Engineer: The target is prephenate dehydratase from Lactobacillaceae: MQIHTLGPKTTDSYNAYQYACQHLEGVRKYDVSLHPSFQDIYAKLDQYHGDLFLVPVAYRNSDGTNWTDNNLIFGQQLSIVNCFHLPLRTMVLVQNKNCQNGRSIIHPSTIGILNNCLPTIDTQKIKFVTSKPLALSTFLEQHFQFGIFSYGDFEPHDTDQYQILTRLNPHMIWCLYQIK

The starting nanobody, numbered sequentially along its chain, is: QVQLQESGGGTVQPGGSLKLSCSAAPEIRRRSNGMGWFRQAPGQEREFVAGILFIYGIMYYADSVKGRFTISRDNAMNAVYLQMNSVKAEDTAVYYCAADGFNIFSSEEEDYKYWGQGTQVTVSS

Predicted structure:
């Protein structure tokens, strides 16, 4: 029997799985199965009868379908057996002091953080990426003045070059399904 | 191969309005995070006009068109629109619809992998 969620082990989903193992009765008996996307899990529910499925309530697919849409679409295949909240990993807004080009690299979900902290940002100079790890790797490999990503993933060698402008630990609500 | 098709171009008087449409092949829609409009006037480089990021409905505009142009999307029709209001002579250009290729969406031309053939907009008195 398995519990399905988003991988790799560096994701907030994996952290939520570990929390569920420690605090929710019966979860530890399930072996974790890490998937490349939640969409991959939803597409294969017929293969996972009797398993658990862990997904954030804020989930939204690239086609715009969200957790609510999927809960209704798959309502005959899924039973909600628990919900809990956890802080996400600390996110940081970082400035590269060696770069004055006004360019920002972020995941779209963090646009509110960027605008609140830097209200005069040039919105034409924002690049959006599909994941927070990709925001960090792109920030380090290309020339961006600002970026938003997870603090624990940000390990710069030159602390004179980079400045953390703000830190956040927003909470996420997690839904634990039984797959019927 | 033509995977994006623009329509709605034409002649319009200064101060008038025009609505451009862009339809995308289903595979472009599934693989793209967003779509945008660019324009090119004779003798000039192609410039960003407006973009829409599908998953969060984030819309952004070049400063030259803010408050006059509106980008929108019809989820059911797989179409993206550019509503052009209060048009000016400097809006005369060929307008191109574009879609990003993968993981990156921006106002930068090089981040767009798929392009339409363009539609002419002429603002004349």
């Amino acid at each position: 029997m398995q519990i399905h969620t988003l991988g790799p082990k560096t994701t907030d989903s994996y952290n939520a799985y570990q929390y569920a193992c420690q605090h929710l009765e019966g979860v530890r008996k399930y072996d974790v199965s890490l998937h490349p996307s939640f969409q991959d899990i939803y597409a294969k529910l017929d293969q996972y009868h009797g398993d658990l499925f862990l997904v954030p309530v804020a989930y939204r697919n690239s086609d715009g379908t969200n957790w609510t849409d999927n809960n209704l679409i798959f309502g005959q295949q899924l039973s909600i057996v628990n919900c809990f909240h956890l802080p996400l990993r600390t996110m940081v807004l970082v400035q590269n002091k060696n770069c004055q080009n006004g360019r920002s690299i972020i995941h779209p979900s963090t646009i509110g953080i960027l605008n609140n902290c830097l209200p005069t940002i040039d919105t034409q100079k924002i690049k959006f990426v599909t994941s927070k790890p990709l925001a960090l790797s792109t920030f380090l490999e290309q020339h961006f003045q600002f970026g938003i990503f997870s603090y624990g993933d940000f390990e710069p060698h030159d602390t004179d070059q980079y400045q953390i402008l703000t830190r956040l630990n927003p909470h996420m609500i997690w839904c634990l399904y039984q797959i019927k | 191969q033509v995977q994006l098709q623009e329509s709605g171009g034409g002649t319009v008087q200064p101060g008038g309005s025009l609505k451009l449409s862009c339809s995308a092949a289903p595979e472009i829609r599934r693989r793209s995070n967003g779509m945008g409009w660019f324009r090119q006037a004779p003798g000039q480089e192609r410039e960003f006009v407006a973009g829409i990021l599908f998953i969060y409905g984030i819309m952004y505009y070049a400063d030259s068109v803010k408050g006059r142009f509106t980008i929108s999307r019809d989820n059911a029709m797989n179409a993206v629109y550019l509503q052009m209001n209060s048009v000016k002579a400097e809006d005369t250009a060929v307008y191109y619809c574009a879609a990003d290729g993968f993981n990156i969406f921006s106002s930068e031309e090089e981040d767009y992998k798929y392009w339409g053939q363009g539609t002419q907009v002429t603002v004349s008195s």

Analyst: Every structure and binding outcome here is computed rather than measured.

Engineer: Does I58L make the nanobody bind the target better?

Analyst: No, it is predicted to bind worse. Binder I58, in CDR2, rests against target P108, I111 and F128, while the mutant cannot be placed reliably. Leucine is similarly hydrophobic but branches differently, so shape may matter here.

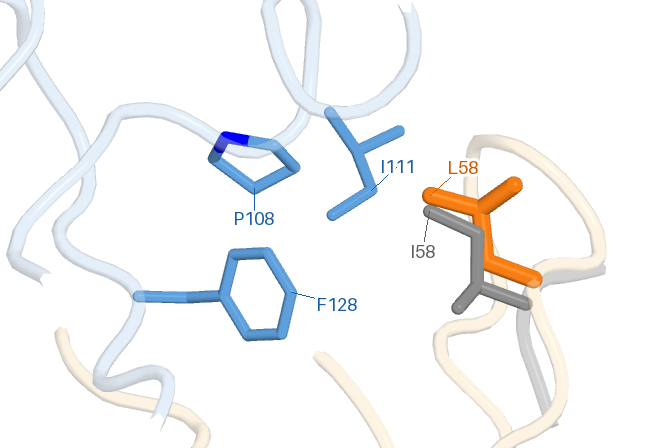
I58L beside target P108, I111 and F128, with the old side chain gray, the new one orange and target residues blue. Dashes in these pictures mark polar contacts in a single prediction; the description keeps to bonds found in a majority of the models.

Engineer: What happens to binding in the F102G mutant?

Analyst: It likely goes up greatly, making this the running best. The CDR3 phenylalanine has no consistent target contact, and glycine only grazes target T130. Binder Y60 gains a hydrogen bond to the backbone of target I126, so the benefit may be indirect.

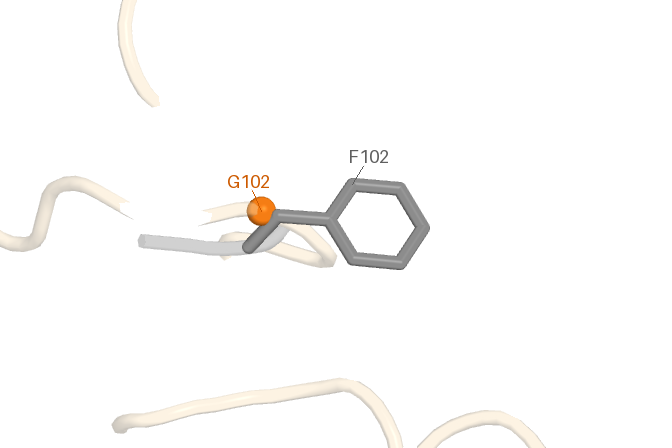
F102G, with no target residue near enough to draw.

Engineer: Is N103E an upgrade or a downgrade?

Analyst: Neither; it is a predicted sideways move and is not kept. Both residues make a backbone-to-backbone hydrogen bond from CDR3 to target T130, which probably depends little on the side chain.

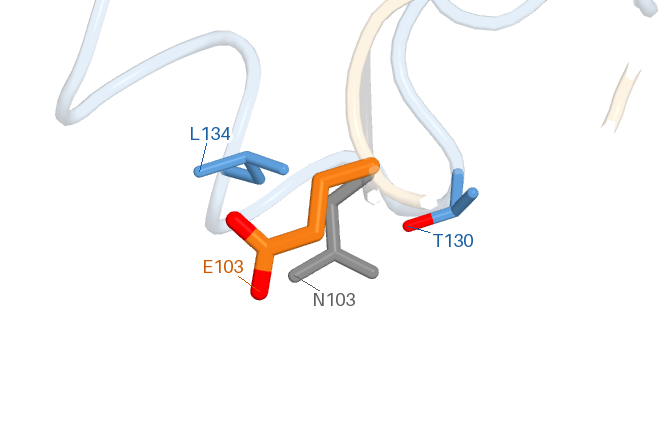
N103E beside target T130 and L134.

Engineer: Would R29K+Y56T+D111S help or hurt the interaction?

Analyst: It is predicted to hurt badly. In the running best, binder R29 brushes target D63, binder Y56 lies against target R60, P108 and S109, and binder D111 forms a salt bridge with target K127. The mutant has no dependable placement. Losing the ring or the acid could be responsible.

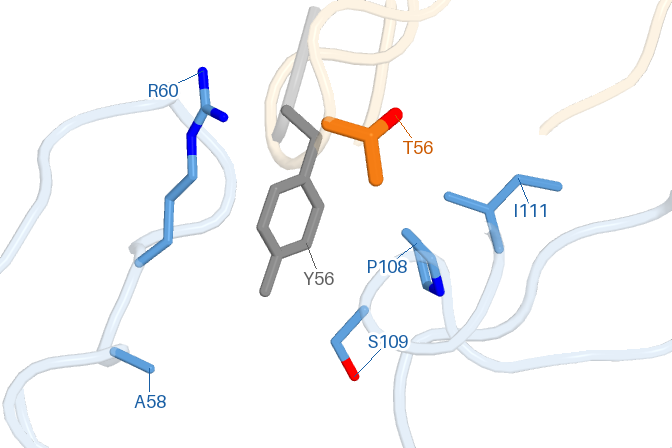
Y56T beside target R60, P108 and S109.

Engineer: How does S107G+D111S affect recognition of the target?

Analyst: Predicted recognition suffers severely. Binder S107 hydrogen-bonds to the backbone of target Q124, and binder D111 pairs with target K127. No convincing complex emerges without them, suggesting that at least one anchors CDR3.

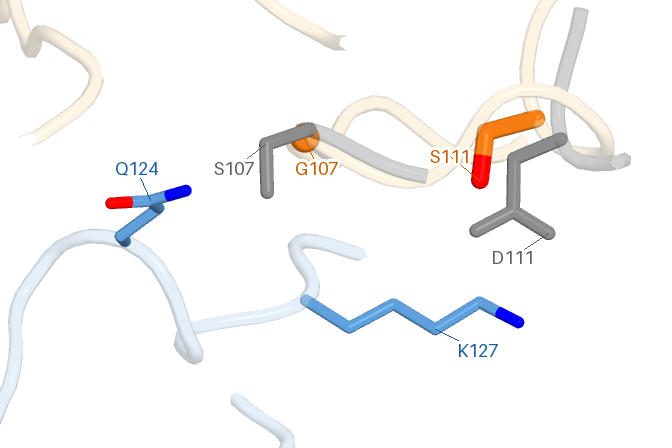
S107G+D111S beside target Q124 and K127.

Engineer: Which binds more strongly, I55G+F105T or the running best?

Analyst: The mutant is predicted to be stronger and becomes the running best. Binder I55 leans on target R60, whereas glycine makes backbone hydrogen bonds to target R60 and S62, perhaps because its flexibility lets CDR2 approach closely. Binder T105 keeps the backbone bond to target F128 but loses the ring's packing. Neither mutation can be credited alone.

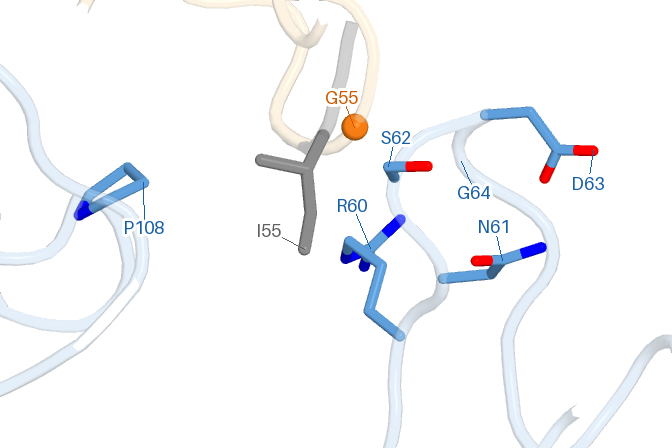
I55G beside target R60, N61 and S62.

Engineer: Does N33S+Y56S+D111R improve binding?

Analyst: No, modelled binding is far worse. Binder N33 only skims target S62 and T130, but Y56S removes a ring nestled against target R60, H107, P108 and S109. D111R turns the partner of target K127 positive, which may repel it. The mutant's placement is too uncertain to check this.

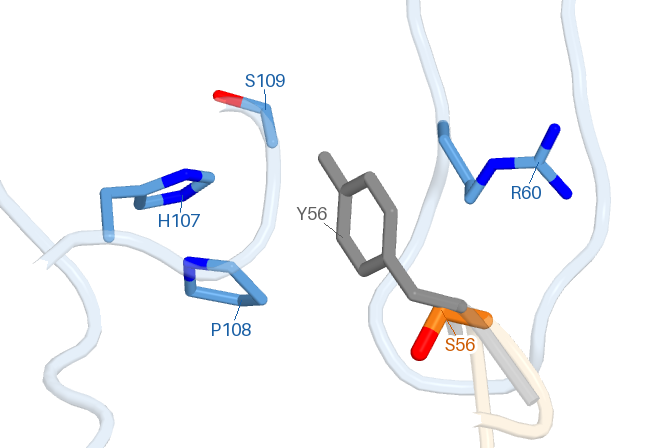
Y56S laid onto the earlier design's pose, beside target R60, H107, P108 and S109.

Engineer: What happens with Y56P+E108I?

Analyst: Binding is expected to drop steeply. Proline removes the same ring and constrains the backbone, while isoleucine cannot replace the salt bridges from binder E108 to target R103 and K127. Either could explain why no reliable complex is predicted.

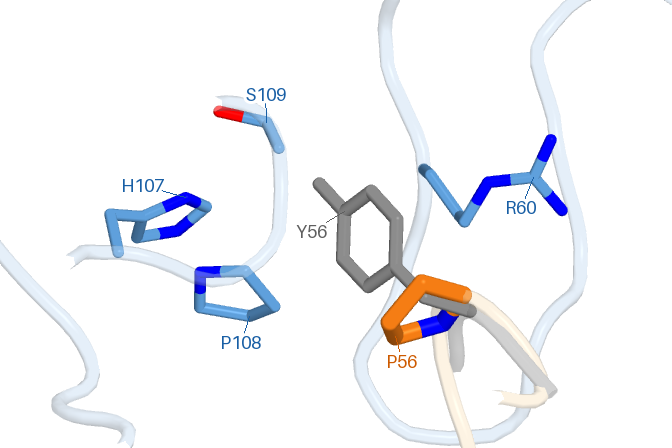
Y56P laid onto the earlier design's pose, beside target R60, H107, P108 and S109.

Engineer: Is N33P+Y56G+D111I an upgrade or a downgrade?

Analyst: A large predicted downgrade, with no trustworthy bound arrangement. The ring against target P108 and the acid facing target K127 again disappear together, and proline may also distort CDR1.

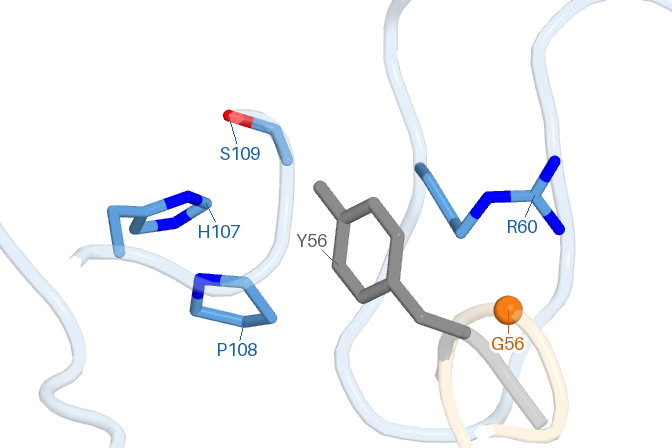
Y56G laid onto the earlier design's pose, beside target R60, H107, P108 and S109.

Engineer: Would T105I help or hurt?

Analyst: It hurts predicted binding greatly. The backbone bond to target F128 survives, although binder A62 loses its backbone hydrogen bond to target Q124. These contacts do not explain so large a drop.

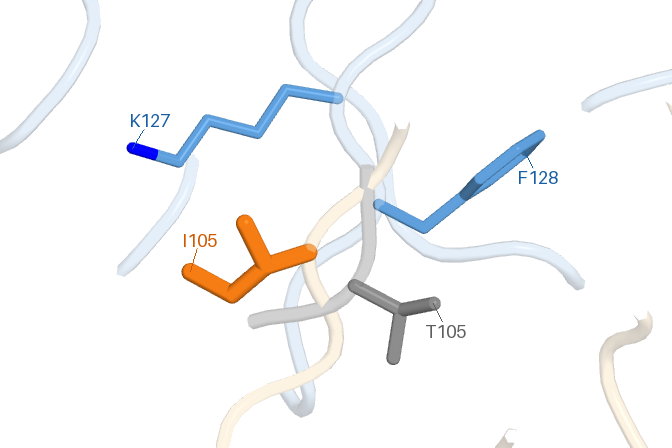
T105I beside target K127 and F128.

Engineer: What is the effect of R29K+N33I+N103E on recognition?

Analyst: Predicted recognition improves, and all three mutations enter the running best. In CDR1, K29 now meets target D63, a suitable partner for a positive side chain, and I33 settles against target T130. Binder E103 keeps its backbone bond to that threonine. Since N103E alone is neutral in an earlier background, the CDR1 pair may matter more, though neither is isolated.

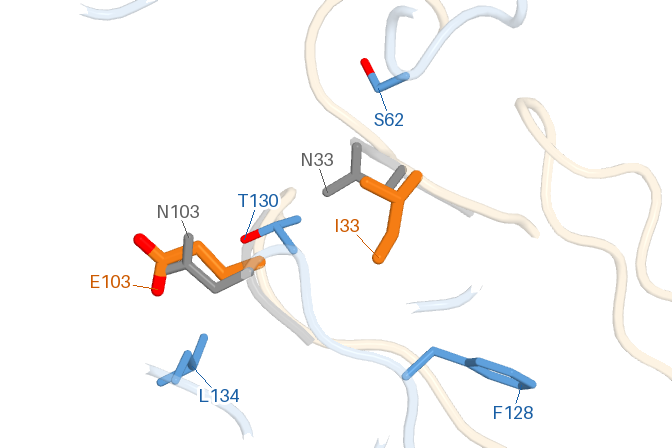
N33I+N103E beside target S62, F128, T130 and L134.

Engineer: How does L53R+S106T+S107T rank against the running best?

Analyst: The running best is predicted to bind far more strongly. Binder L53 sits against target P108 and F128, a nonpolar patch that probably disfavors arginine. Binder S106 and S107 contact target K127 and Q124 respectively, where added methyl groups might crowd. The mutant cannot be positioned with confidence.

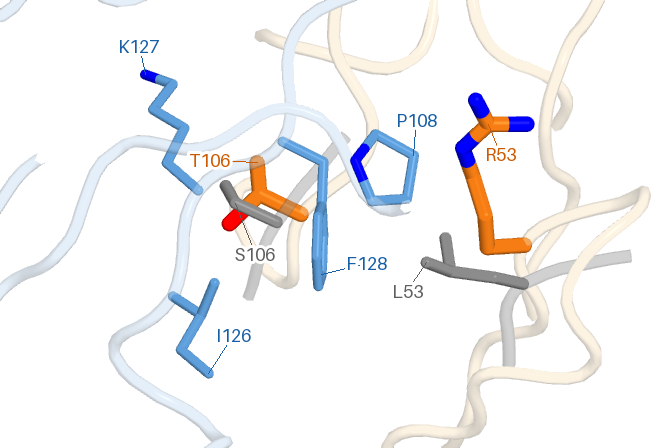
L53R+S106T beside target P108, I126, K127 and F128.

Engineer: Does T105A make it bind better?

Analyst: No, computed binding stays about the same, so threonine remains. Alanine gives up side-chain contact with target F128 but preserves the backbone bond, suggesting that threonine's packing adds little.

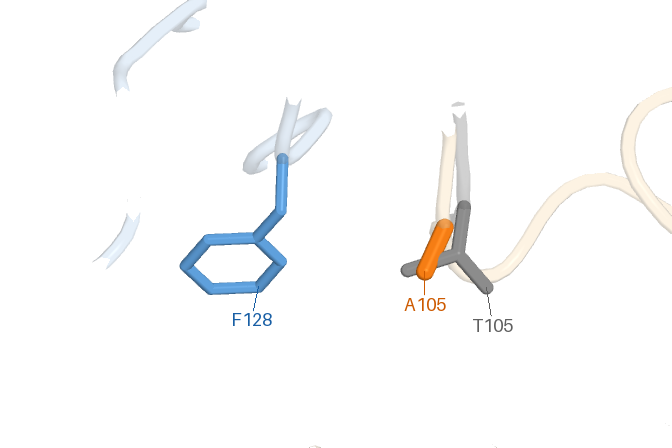
T105A beside target F128.

Engineer: What happens to binding with G102Y?

Analyst: It is expected to stay put, and glycine is kept. Tyrosine rests on target T130, which glycine hardly reaches, without evident benefit. An aromatic ring is tolerated in this background, so removing bulk is an incomplete explanation for the F102G gain.

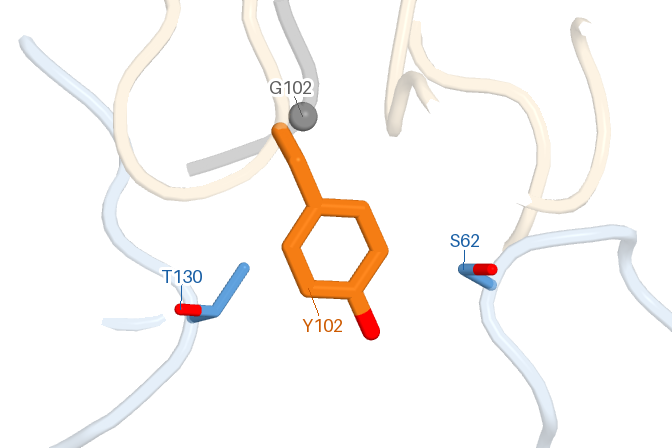
G102Y beside target S62 and T130.

Engineer: Is S106H an upgrade or a downgrade?

Analyst: A predicted downgrade. Serine fits against target K127, while histidine only brushes target F128. Other contacts rearrange, and binder K66 loses its salt bridge to target D122. The larger side chain may shift how the nanobody sits.

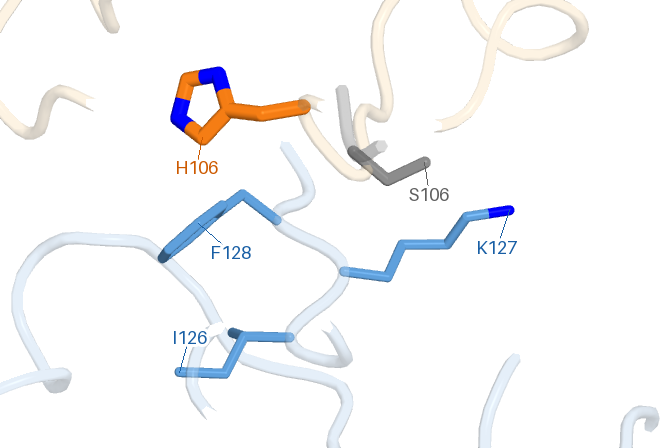
S106H beside target I126, K127 and F128.

Engineer: Would I33V+G55Y+Y56R help or hurt?

Analyst: It is predicted to hurt a great deal. Binder V33 still contacts target T130, but binder Y55 trades the backbone bonds to target R60 and S62 for contact with target P108 and S109. Binder R56 brings a positive charge close to target R60. Both the lost bonds and repulsion are plausible causes.

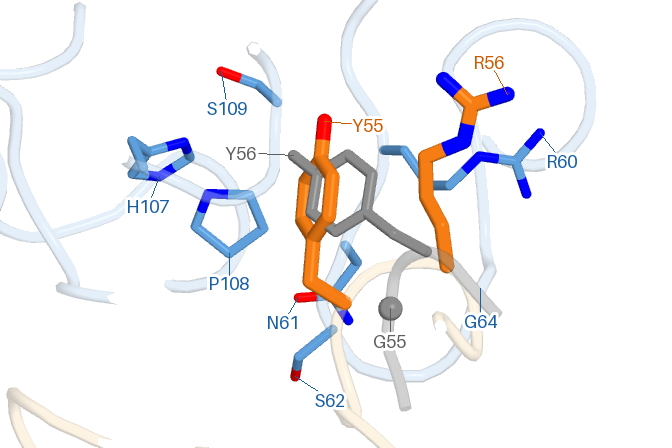
G55Y+Y56R beside target R60, S62, P108 and S109.

Engineer: How does G55D+Y56R+I58F affect recognition?

Analyst: Modelled recognition suffers. Binder D55 lacks glycine's backbone bonds, and binder R56 only skims target S109. Binder F58 retains target I111 and F128 but exchanges target P108 for T123. CDR2 seems to lose its hold on the target loops, though no single mutation can be blamed.

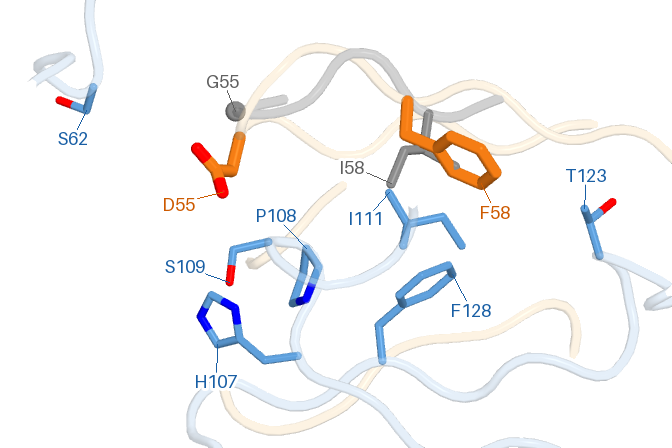
G55D+I58F beside target P108, S109, I111, T123 and F128.

Engineer: Which binds more strongly, F54L or the running best?

Analyst: Neither; they look equivalent in the predictions, so phenylalanine stays. It only grazes target S62, as leucine does target S62 and D63, suggesting a peripheral position.

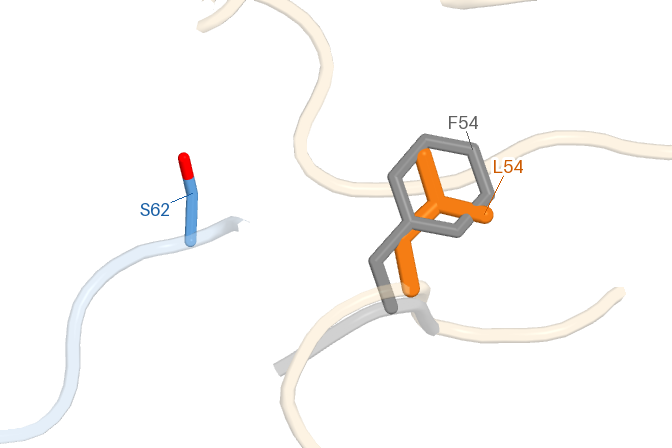
F54L beside target S62.

Engineer: Which design is best overall?

Analyst: The one carrying R29K+N33I+I55G+F102G+N103E+F105T, which has a confidently modelled interface and is predicted to bind far better than the start: QVQLQESGGGTVQPGGSLKLSCSAAPEIKRRSIGMGWFRQAPGQEREFVAGILFGYGIMYYADSVKGRFTISRDNAMNAVYLQMNSVKAEDTAVYYCAADGGEITSSEEEDYKYWGQGTQVTVSS

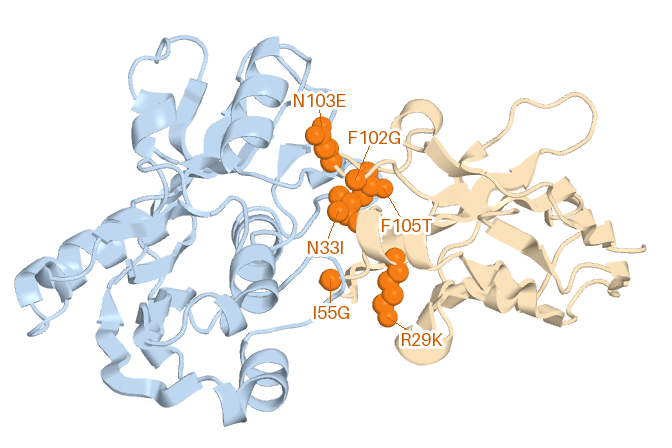
The final complex, with the target pale blue, the binder pale orange and side chains that differ from the start as orange spheres.

Engineer: What does this target want from a binder?

Analyst: In CDR2, the predictions favor hydrophobic L53 and I58 against target P108 and F128, glycine at 55 for backbone bonds to target R60 and S62, and tyrosine at 56 against target R60 and H107 to S109. In CDR1, they favor K29 near target D63 together with I33 on target T130.

In CDR3, they favor backbone pairing from positions 103 and 105 to target T130 and F128, small serines at 106 and 107, and acidic E108 and D111 facing the positive patch of target R103 and K127.

Binder positions 54 and 103 tolerate the alternatives tried, and 105 accepts alanine. The predictions argue against I58L, T105I and S106H individually. They also disfavor arginine at binder 53 or 56 and losing binder Y56, E108 or D111, although that evidence comes only from combined mutations.